# Designing a minibinder for a bS18 alanine N-acetyltransferase

The target was a [ribosomal protein bS18]-alanine N-acetyltransferase from an unclassified member of the Elusimicrobiota, possibly one domain of the full protein.

Target sequence: MRQAVIEPLTEADISQIVEIENESFPDPWSKEKFRQELVLKFSYFFTAKIGEEITGYIGLWHIADEGNIVSLAVKKNRRKEGIASQLLGHVMNFAHQKGILDLYLEVRLKNLPAQNLYTKFGFEAVYKRTAYYGDDDALVMHKRIK

Starting binder, 70 residues: MKRKEEFIELMKEFLGEEDFKEFEKLLYEGKMNKEDMYFFVSKAAEAAGLDEKQKEFILLFFERVVDKFK

The predicted pose of the binder on its target:
């Protein structure tokens, strides 16, 4: 497998990120939303690049010892190459280095593949949020970081 | 890690000078209640252009640590 390079997201990355966002989600974030994330002190986004191609990204919100993974997407034609696992592993290592003790995320209740990925990384379901996605509930998952 | 200091710096970044002075006064005088904190976090979120999920994230952090500010 080609090794992706994981780097912090920059302004230059946003056009490719938005293309991935638009193909990945029914309610995609805008360019302006990603630009906002770049300047928020609680927000950390990382890209996975192979050469100049951005193949995926992950976002984390962090205050003190708590974190929330708020986005994880992989380019449609790059899925099943382990990129999501690489991004998630990177963010969990970053969270550990930042002193995060509790890491949370929301995932569609119907998105079993994503739930299986998070479970593999040690996340456990803790409760549901009714209609969080409008037409679907969110499963809130949690991992305690040692 | 000092949770109080990080939260104060976040509020300082987003609140205007007058609102931050009032926030800081209530906090250090021990008079900040949940309604006051919600008020200031909401003003900070509006000023920073935060969406509802970003605002909720900050509010959830506050709710988990507010008693430690007293």

The target site centred on β-strands bearing Trp61, Ile63, Glu66, Asn68 and Val70, with Glu106, Tyr127 and Arg129 on further strands. A helix contributed Lys33, Gln36 and Glu37, and loops added Trp29, Leu40, Phe42, Ala64, Asp65 and Tyr132.

All structures and outcomes here were computed, and none was measured. Each step mutated the best binder so far, called the parent. The starting binder could not be placed reliably on the target.

## Step 1: Arg3Tyr and Arg64Tyr

Changing binder arginines 3 and 64 to tyrosine compromised predicted affinity. The first lay in the opening loop and the second in helix 4. Neither version docked convincingly, so no contacts could explain the result. The starting design remained the parent.

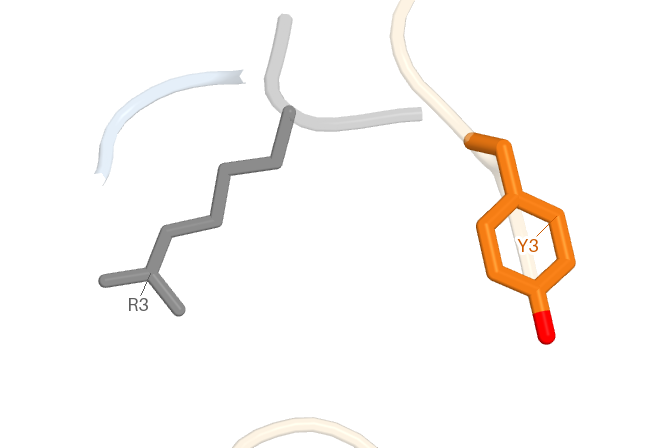
Arg3Tyr, with the old binder overlaid on the new pose, the old side chain gray and the new one orange; target residues, blue in close-ups, are too distant to appear. These views use one predicted model apiece and draw its polar contacts as dashes; the text goes by what most predictions agree on, which may be fewer bonds.

## Step 2: Phe57Ile and Phe61Met

The takeaway for phenylalanine 57 to isoleucine with phenylalanine 61 to methionine was that predicted binding improved. A credible complex appeared, with helix 4 against the target's strands. Ile57 touched target Trp61, Asn68 and Val70, while Met61 lay across Trp61, Ile63, Glu66, Gly67 and Asn68. Branched or flexible aliphatic chains may have fitted this surface better than rigid rings. Both mutations were carried forward.

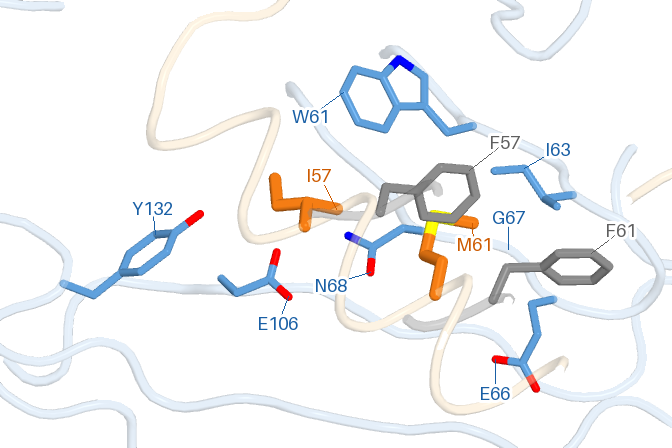
Phe57Ile and Phe61Met, with target residues including Trp61, Ile63, Glu66 and Asn68.

## Step 3: Phe7Trp

Phenylalanine 7 to tryptophan, in helix 1, strengthened modelled binding. The phenylalanine had made no consistent contact, whereas the larger indole reached target Ile63. That hydrophobic contact apparently outweighed losses elsewhere: binder Val65 left target Ala64, and binder Lys68 gave up salt bridges to Asp65 and Asp102. Trp7 was kept.

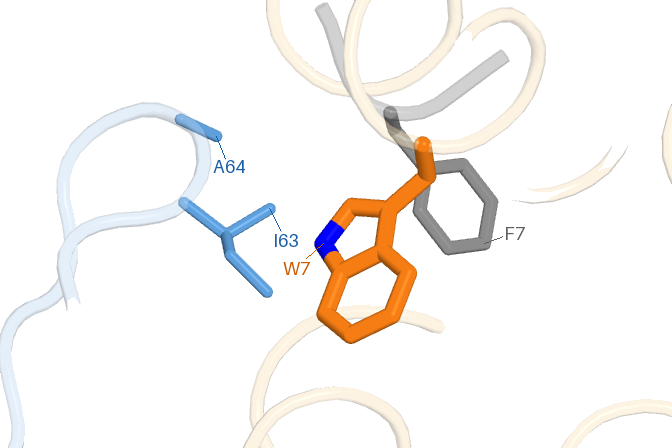
Phe7Trp beside target Ile63 and Ala64.

## Step 4: Trp7Phe and Gln54Glu

The variant with tryptophan 7 to phenylalanine and glutamine 54 to glutamate showed a loss in predicted affinity. Phe7 only grazed target Ile63, although binder Lys68 recovered its salt bridges. In helix 4, Gln54 had hydrogen-bonded to target Glu37. Glu54 paired with Lys33 instead, but put negative charge beside Glu37. Undoing step 3 probably hurt, and repulsion may have added to the cost. The parent stayed.

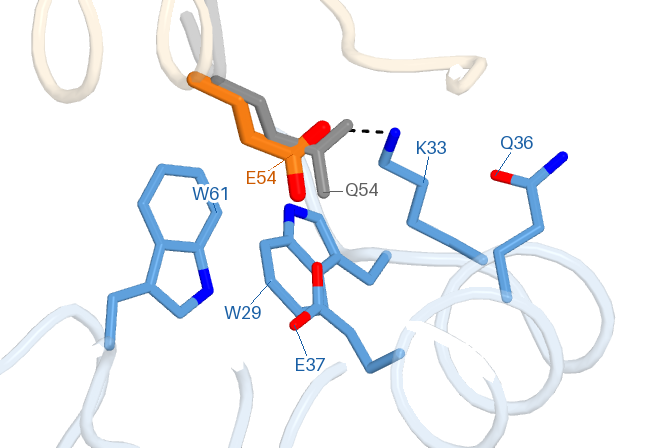
Gln54Glu among target Trp29, Lys33, Gln36, Glu37 and Trp61.

## Step 5: Gly49Glu and Lys53Arg

Next came glycine 49 to glutamate and lysine 53 to arginine, which left computed binding essentially unaffected. Loop residue 49 kept its backbone hydrogen bond to target Gln36 and added one to Lys33, while binder Asp51 lost its salt bridge to that lysine. Either basic residue at 53 merely brushed target Tyr132. Gains and losses may have cancelled, and neither mutation was adopted.

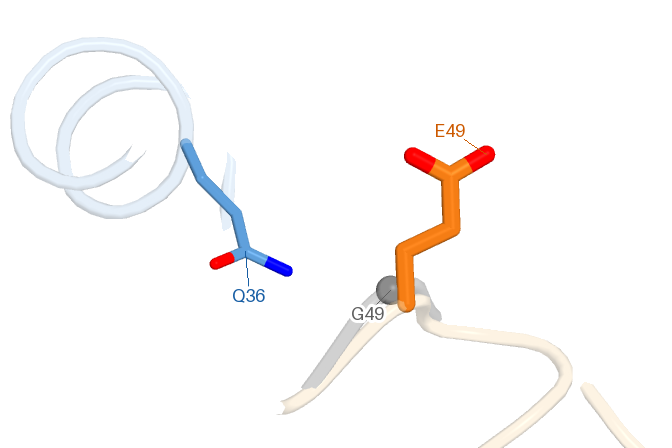
Gly49Glu near target Gln36.

## Step 6: Arg3His, Leu10Val and Leu50Phe

With arginine 3 to histidine, leucine 10 to valine and leucine 50 to phenylalanine, the binder was predicted to bind better. Leu50 had touched only target Trp61, but Phe50 also reached Gln36, Leu40 and Phe42, a largely nonpolar patch suited to a ring. In helix 1, Val10 kept the contact with target Phe42 and added Ile63. His3 replaced a salt bridge to Asp65 with a hydrogen bond. Broader hydrophobic coverage was a plausible cause, though no mutation was tested alone. All three entered the parent.

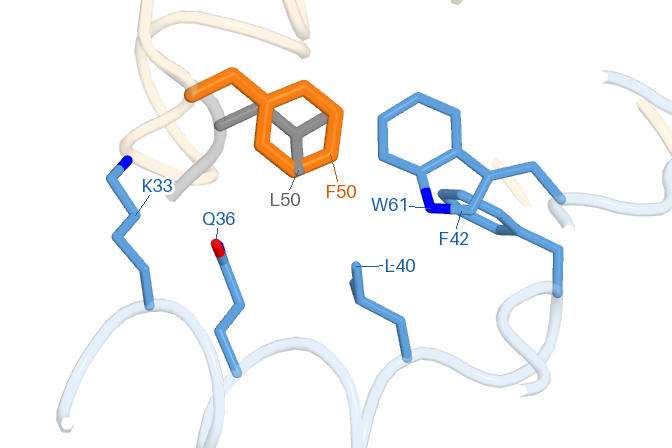
Leu50Phe with target Gln36, Leu40, Phe42 and Trp61.

## Step 7: Ala48Asp, Gln54Leu and Ile57Pro

Alanine 48 to aspartate, glutamine 54 to leucine and isoleucine 57 to proline severely compromised predicted affinity. The complex was no longer well defined. Leucine could not reproduce Gln54's hydrogen bonds to target Lys33 and Glu37, and proline, lacking a backbone NH, probably distorted helix 4 where it met Trp61. The aspartate's share was unknown. The set was discarded.

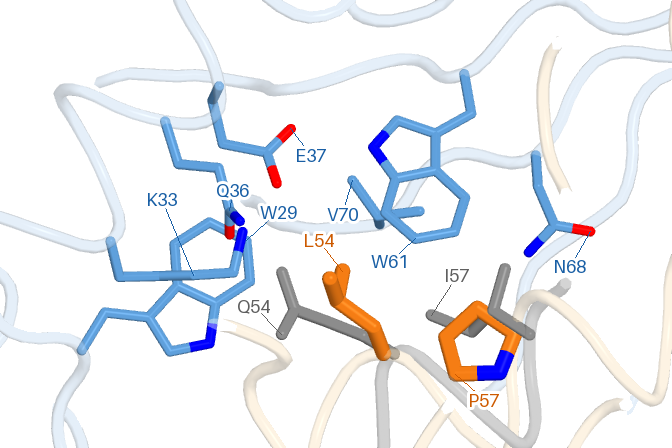
Gln54Leu and Ile57Pro, with target residues including Lys33, Glu37, Trp61 and Val70.

## Step 8: Ala48Ser

For alanine 48 to serine alone, modelled binding deteriorated. This helix 3 residue kept its backbone hydrogen bond to target Gln36, and binder Met61 even gained contact with Gly67, so the contacts did not explain the decline. Serine's weaker helix preference was one possibility. Alanine stayed.

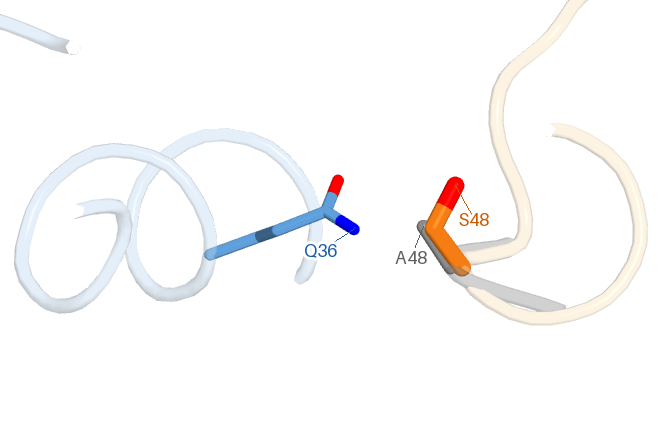
Ala48Ser next to target Gln36.

## Step 9: Ile57Gln and Leu60Lys

Isoleucine 57 to glutamine with leucine 60 to lysine weakened predicted binding. Both new side chains found target Glu106, Gln57 through a hydrogen bond and Lys60 through a salt bridge. However, position 57 lost contact with target Asn68, and Lys60 brought positive charge close to Arg129, against which leucine had rested. Repulsion and the burial of a polar group may have outweighed the new bonds. The parent was unchanged.

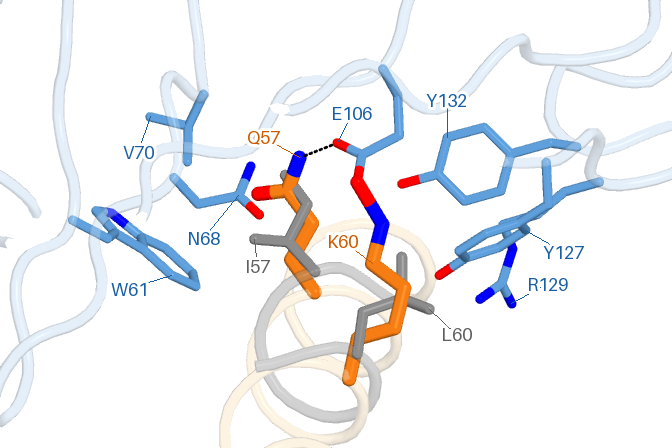
Ile57Gln and Leu60Lys, with target residues including Trp61, Val70, Glu106 and Arg129.

## Step 10: Glu56Asn and Val65Ala

The variant with glutamate 56 to asparagine and valine 65 to alanine gained predicted affinity. Locally, both helix 4 positions lost something. Asn56 stayed against target Tyr132 but lacked the salt bridge to Arg129, and Ala65 no longer reached Glu66. Binder Lys68, however, now paired with target Asp65, Glu66 and Asp102. The helix end may have settled closer to this acidic patch. Both mutations were retained.

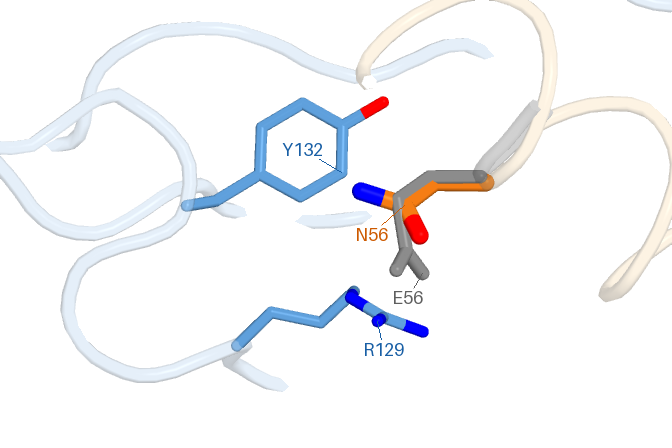
Glu56Asn beside target Arg129 and Tyr132.

## Step 11: Phe50Thr, Gln54Pro, Arg64Val and Lys68His

This step combined phenylalanine 50 to threonine, glutamine 54 to proline, arginine 64 to valine and lysine 68 to histidine. Computed binding was greatly diminished, and no dependable binding mode remained. The mutations removed a ring from the hydrophobic patch, put proline into helix 4, and stripped away the positive charges facing target Asp65, Glu66 and Asp102. Any of these could have contributed, and none was kept.

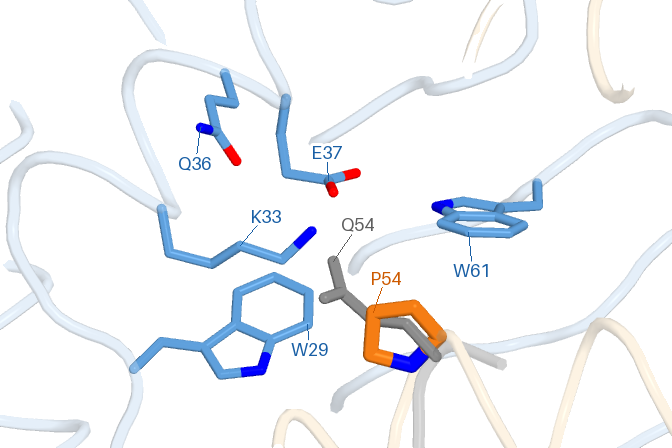
Gln54Pro with target Trp29, Lys33, Gln36, Glu37 and Trp61.

## Step 12: Asn33Thr, Ile58Leu, Leu60Gln and Ala65Phe

Given asparagine 33 to threonine, isoleucine 58 to leucine, leucine 60 to glutamine and alanine 65 to phenylalanine, the binder was expected to bind better. Gln60 kept the contact with target Arg129 and hydrogen-bonded to Tyr127, offering polarity without the charge tried in step 9. Binder Arg64 also bonded to Tyr127, and Phe65 reached target Ala64. Leu58 kept target Trp61 but lost Phe42, while loop residue 33 stayed outside the interface. Credit could not be apportioned, and all four were carried forward.

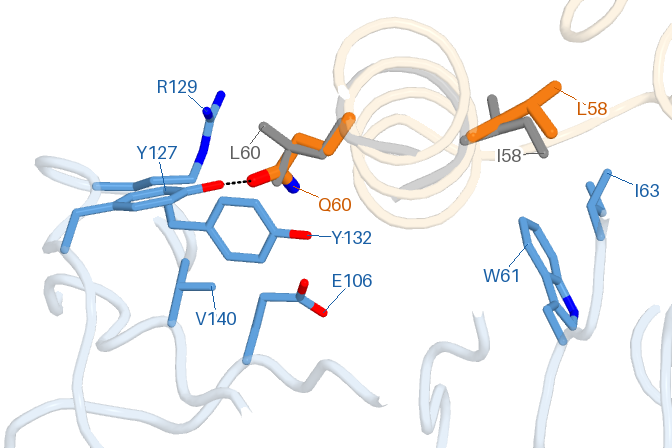
Leu60Gln and Ile58Leu, with target residues including Trp61, Tyr127 and Arg129.

## Step 13: Glu6Asn, Phe62Leu and Glu63Met

Predicted affinity was about unaltered by glutamate 6 to asparagine, phenylalanine 62 to leucine and glutamate 63 to methionine. In helix 1, Asn6 still touched target Ala64 but lost the hydrogen bond to its backbone. Binder positions 62 and 63 did not engage the target in either form. The parent stayed.

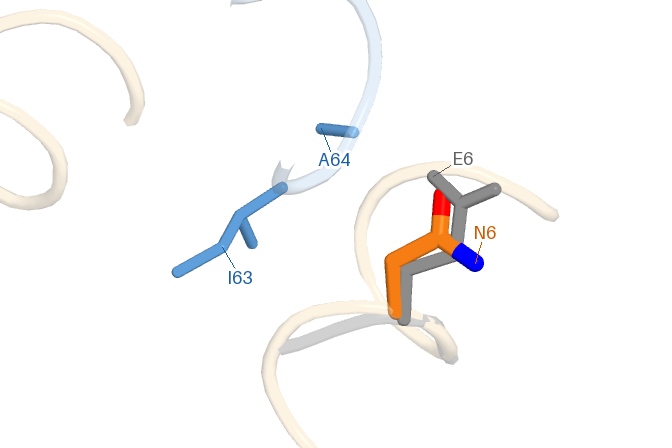
Glu6Asn near target Ile63 and Ala64.

## Step 14: Glu6Asn

With glutamate 6 to asparagine alone, modelled binding held steady. The same hydrogen bond disappeared, as did binder Phe65's contact with target Ala64, suggesting that neither mattered much. Glu6 was retained.

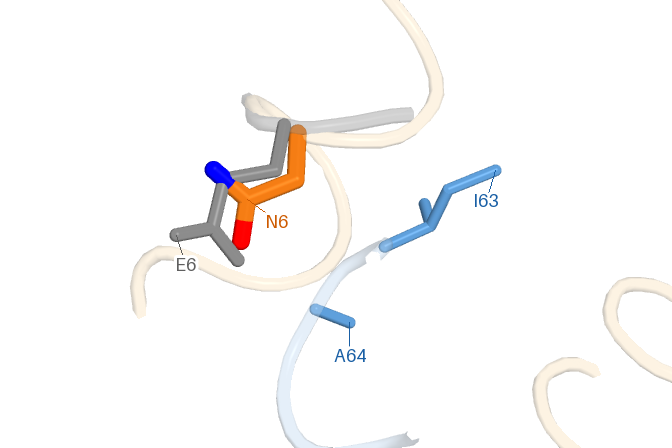
Glu6Asn as a single mutation, with target Ile63 and Ala64.

## Step 15: Glu6Asn and Ala47Arg

Glutamate 6 to asparagine with alanine 47 to arginine left predicted binding much as it was. The losses matched step 14, and Arg47 in helix 3, like the alanine, found no lasting partner on the target. Neither mutation was adopted.

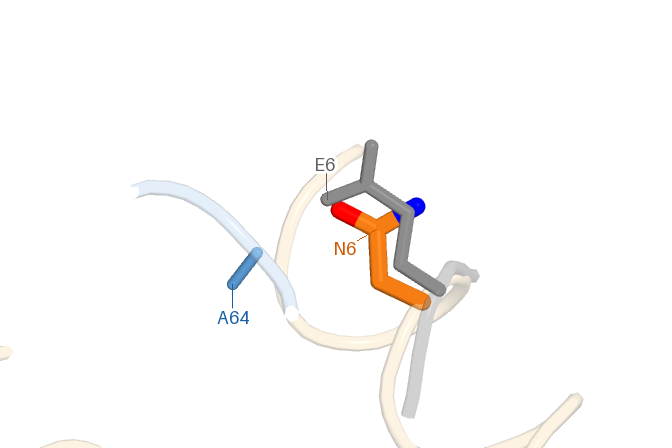
Glu6Asn beside target Ala64.

## Step 16: Lys4Ile and Gly16Ser

The variant with lysine 4 to isoleucine and glycine 16 to serine showed no real change in computed affinity. These helix 1 and loop positions lay outside the interface before and after, which probably explained the tolerance. The parent stood.

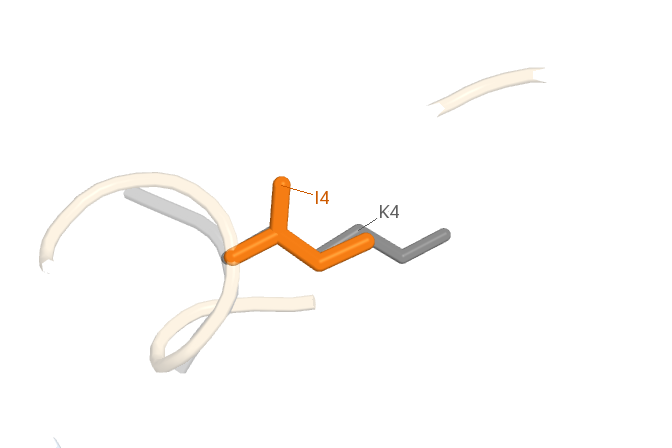
Lys4Ile, with no target residue near enough to be drawn.

## Step 17: Glu6Gln, Leu58Tyr and Arg64Lys

Here glutamate 6 to glutamine, leucine 58 to tyrosine and arginine 64 to lysine were examined, and predicted binding was diminished. Gln6 kept the hydrogen bond to target Ala64. Lys64 kept the salt bridge to Glu66 but lost hydrogen bonds to Asn68 and Tyr127, which arginine's broader guanidinium group had made. Tyr58 added contacts with target Phe42 and Ile63, yet its bulk may have shifted the binder, since Ala48 lost its bond to Gln36 and Met61 left Asn68. The set was rejected.

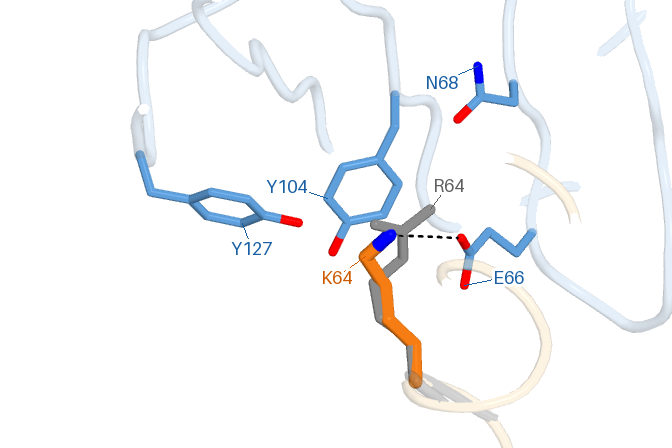
Arg64Lys with target Glu66, Asn68, Tyr104 and Tyr127.

## The final design

The step 12 design was the best overall, with a confidently modelled interface and far better predicted binding than the start.

Final sequence: MKHKEEWIEVMKEFLGEEDFKEFEKLLYEGKMTKEDMYFFVSKAAEAAGFDEKQKNILLQMFERFVDKFK

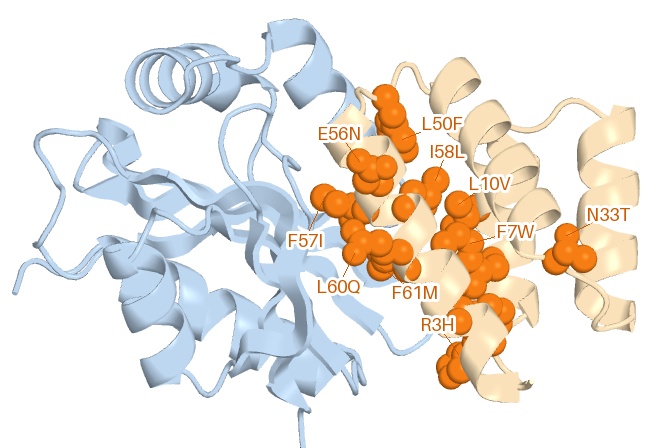
The whole final complex, with the target pale blue, the binder pale orange and side chains differing from the start as orange spheres.

## What this target wants from a binder

The predictions favored an intact helix across the target's strands, with aliphatic Ile57, Leu58 and Met61 around target Trp61. They favored Trp7 against target Ile63, the clearest single gain. They also favored a ring at binder position 50 and a small hydrophobe at 10 near target Leu40 and Phe42, although these arrived with another mutation.

Around that core, the preferred designs placed neutral glutamines at 54, between target Lys33 and Glu37, and at 60, beside Tyr127 and Arg129. Binder Arg64 and Lys68 supplied positive charge for target Glu66 and Asp65, and alanine was preferred to serine at 48.

Disfavored combinations included prolines in helix 4, charges beside like charges, a polar residue at 57 or replacement of Arg64, though none of these was isolated. Binder positions 4, 6, 16, 47, 62 and 63 tolerated substitution without a predicted gain.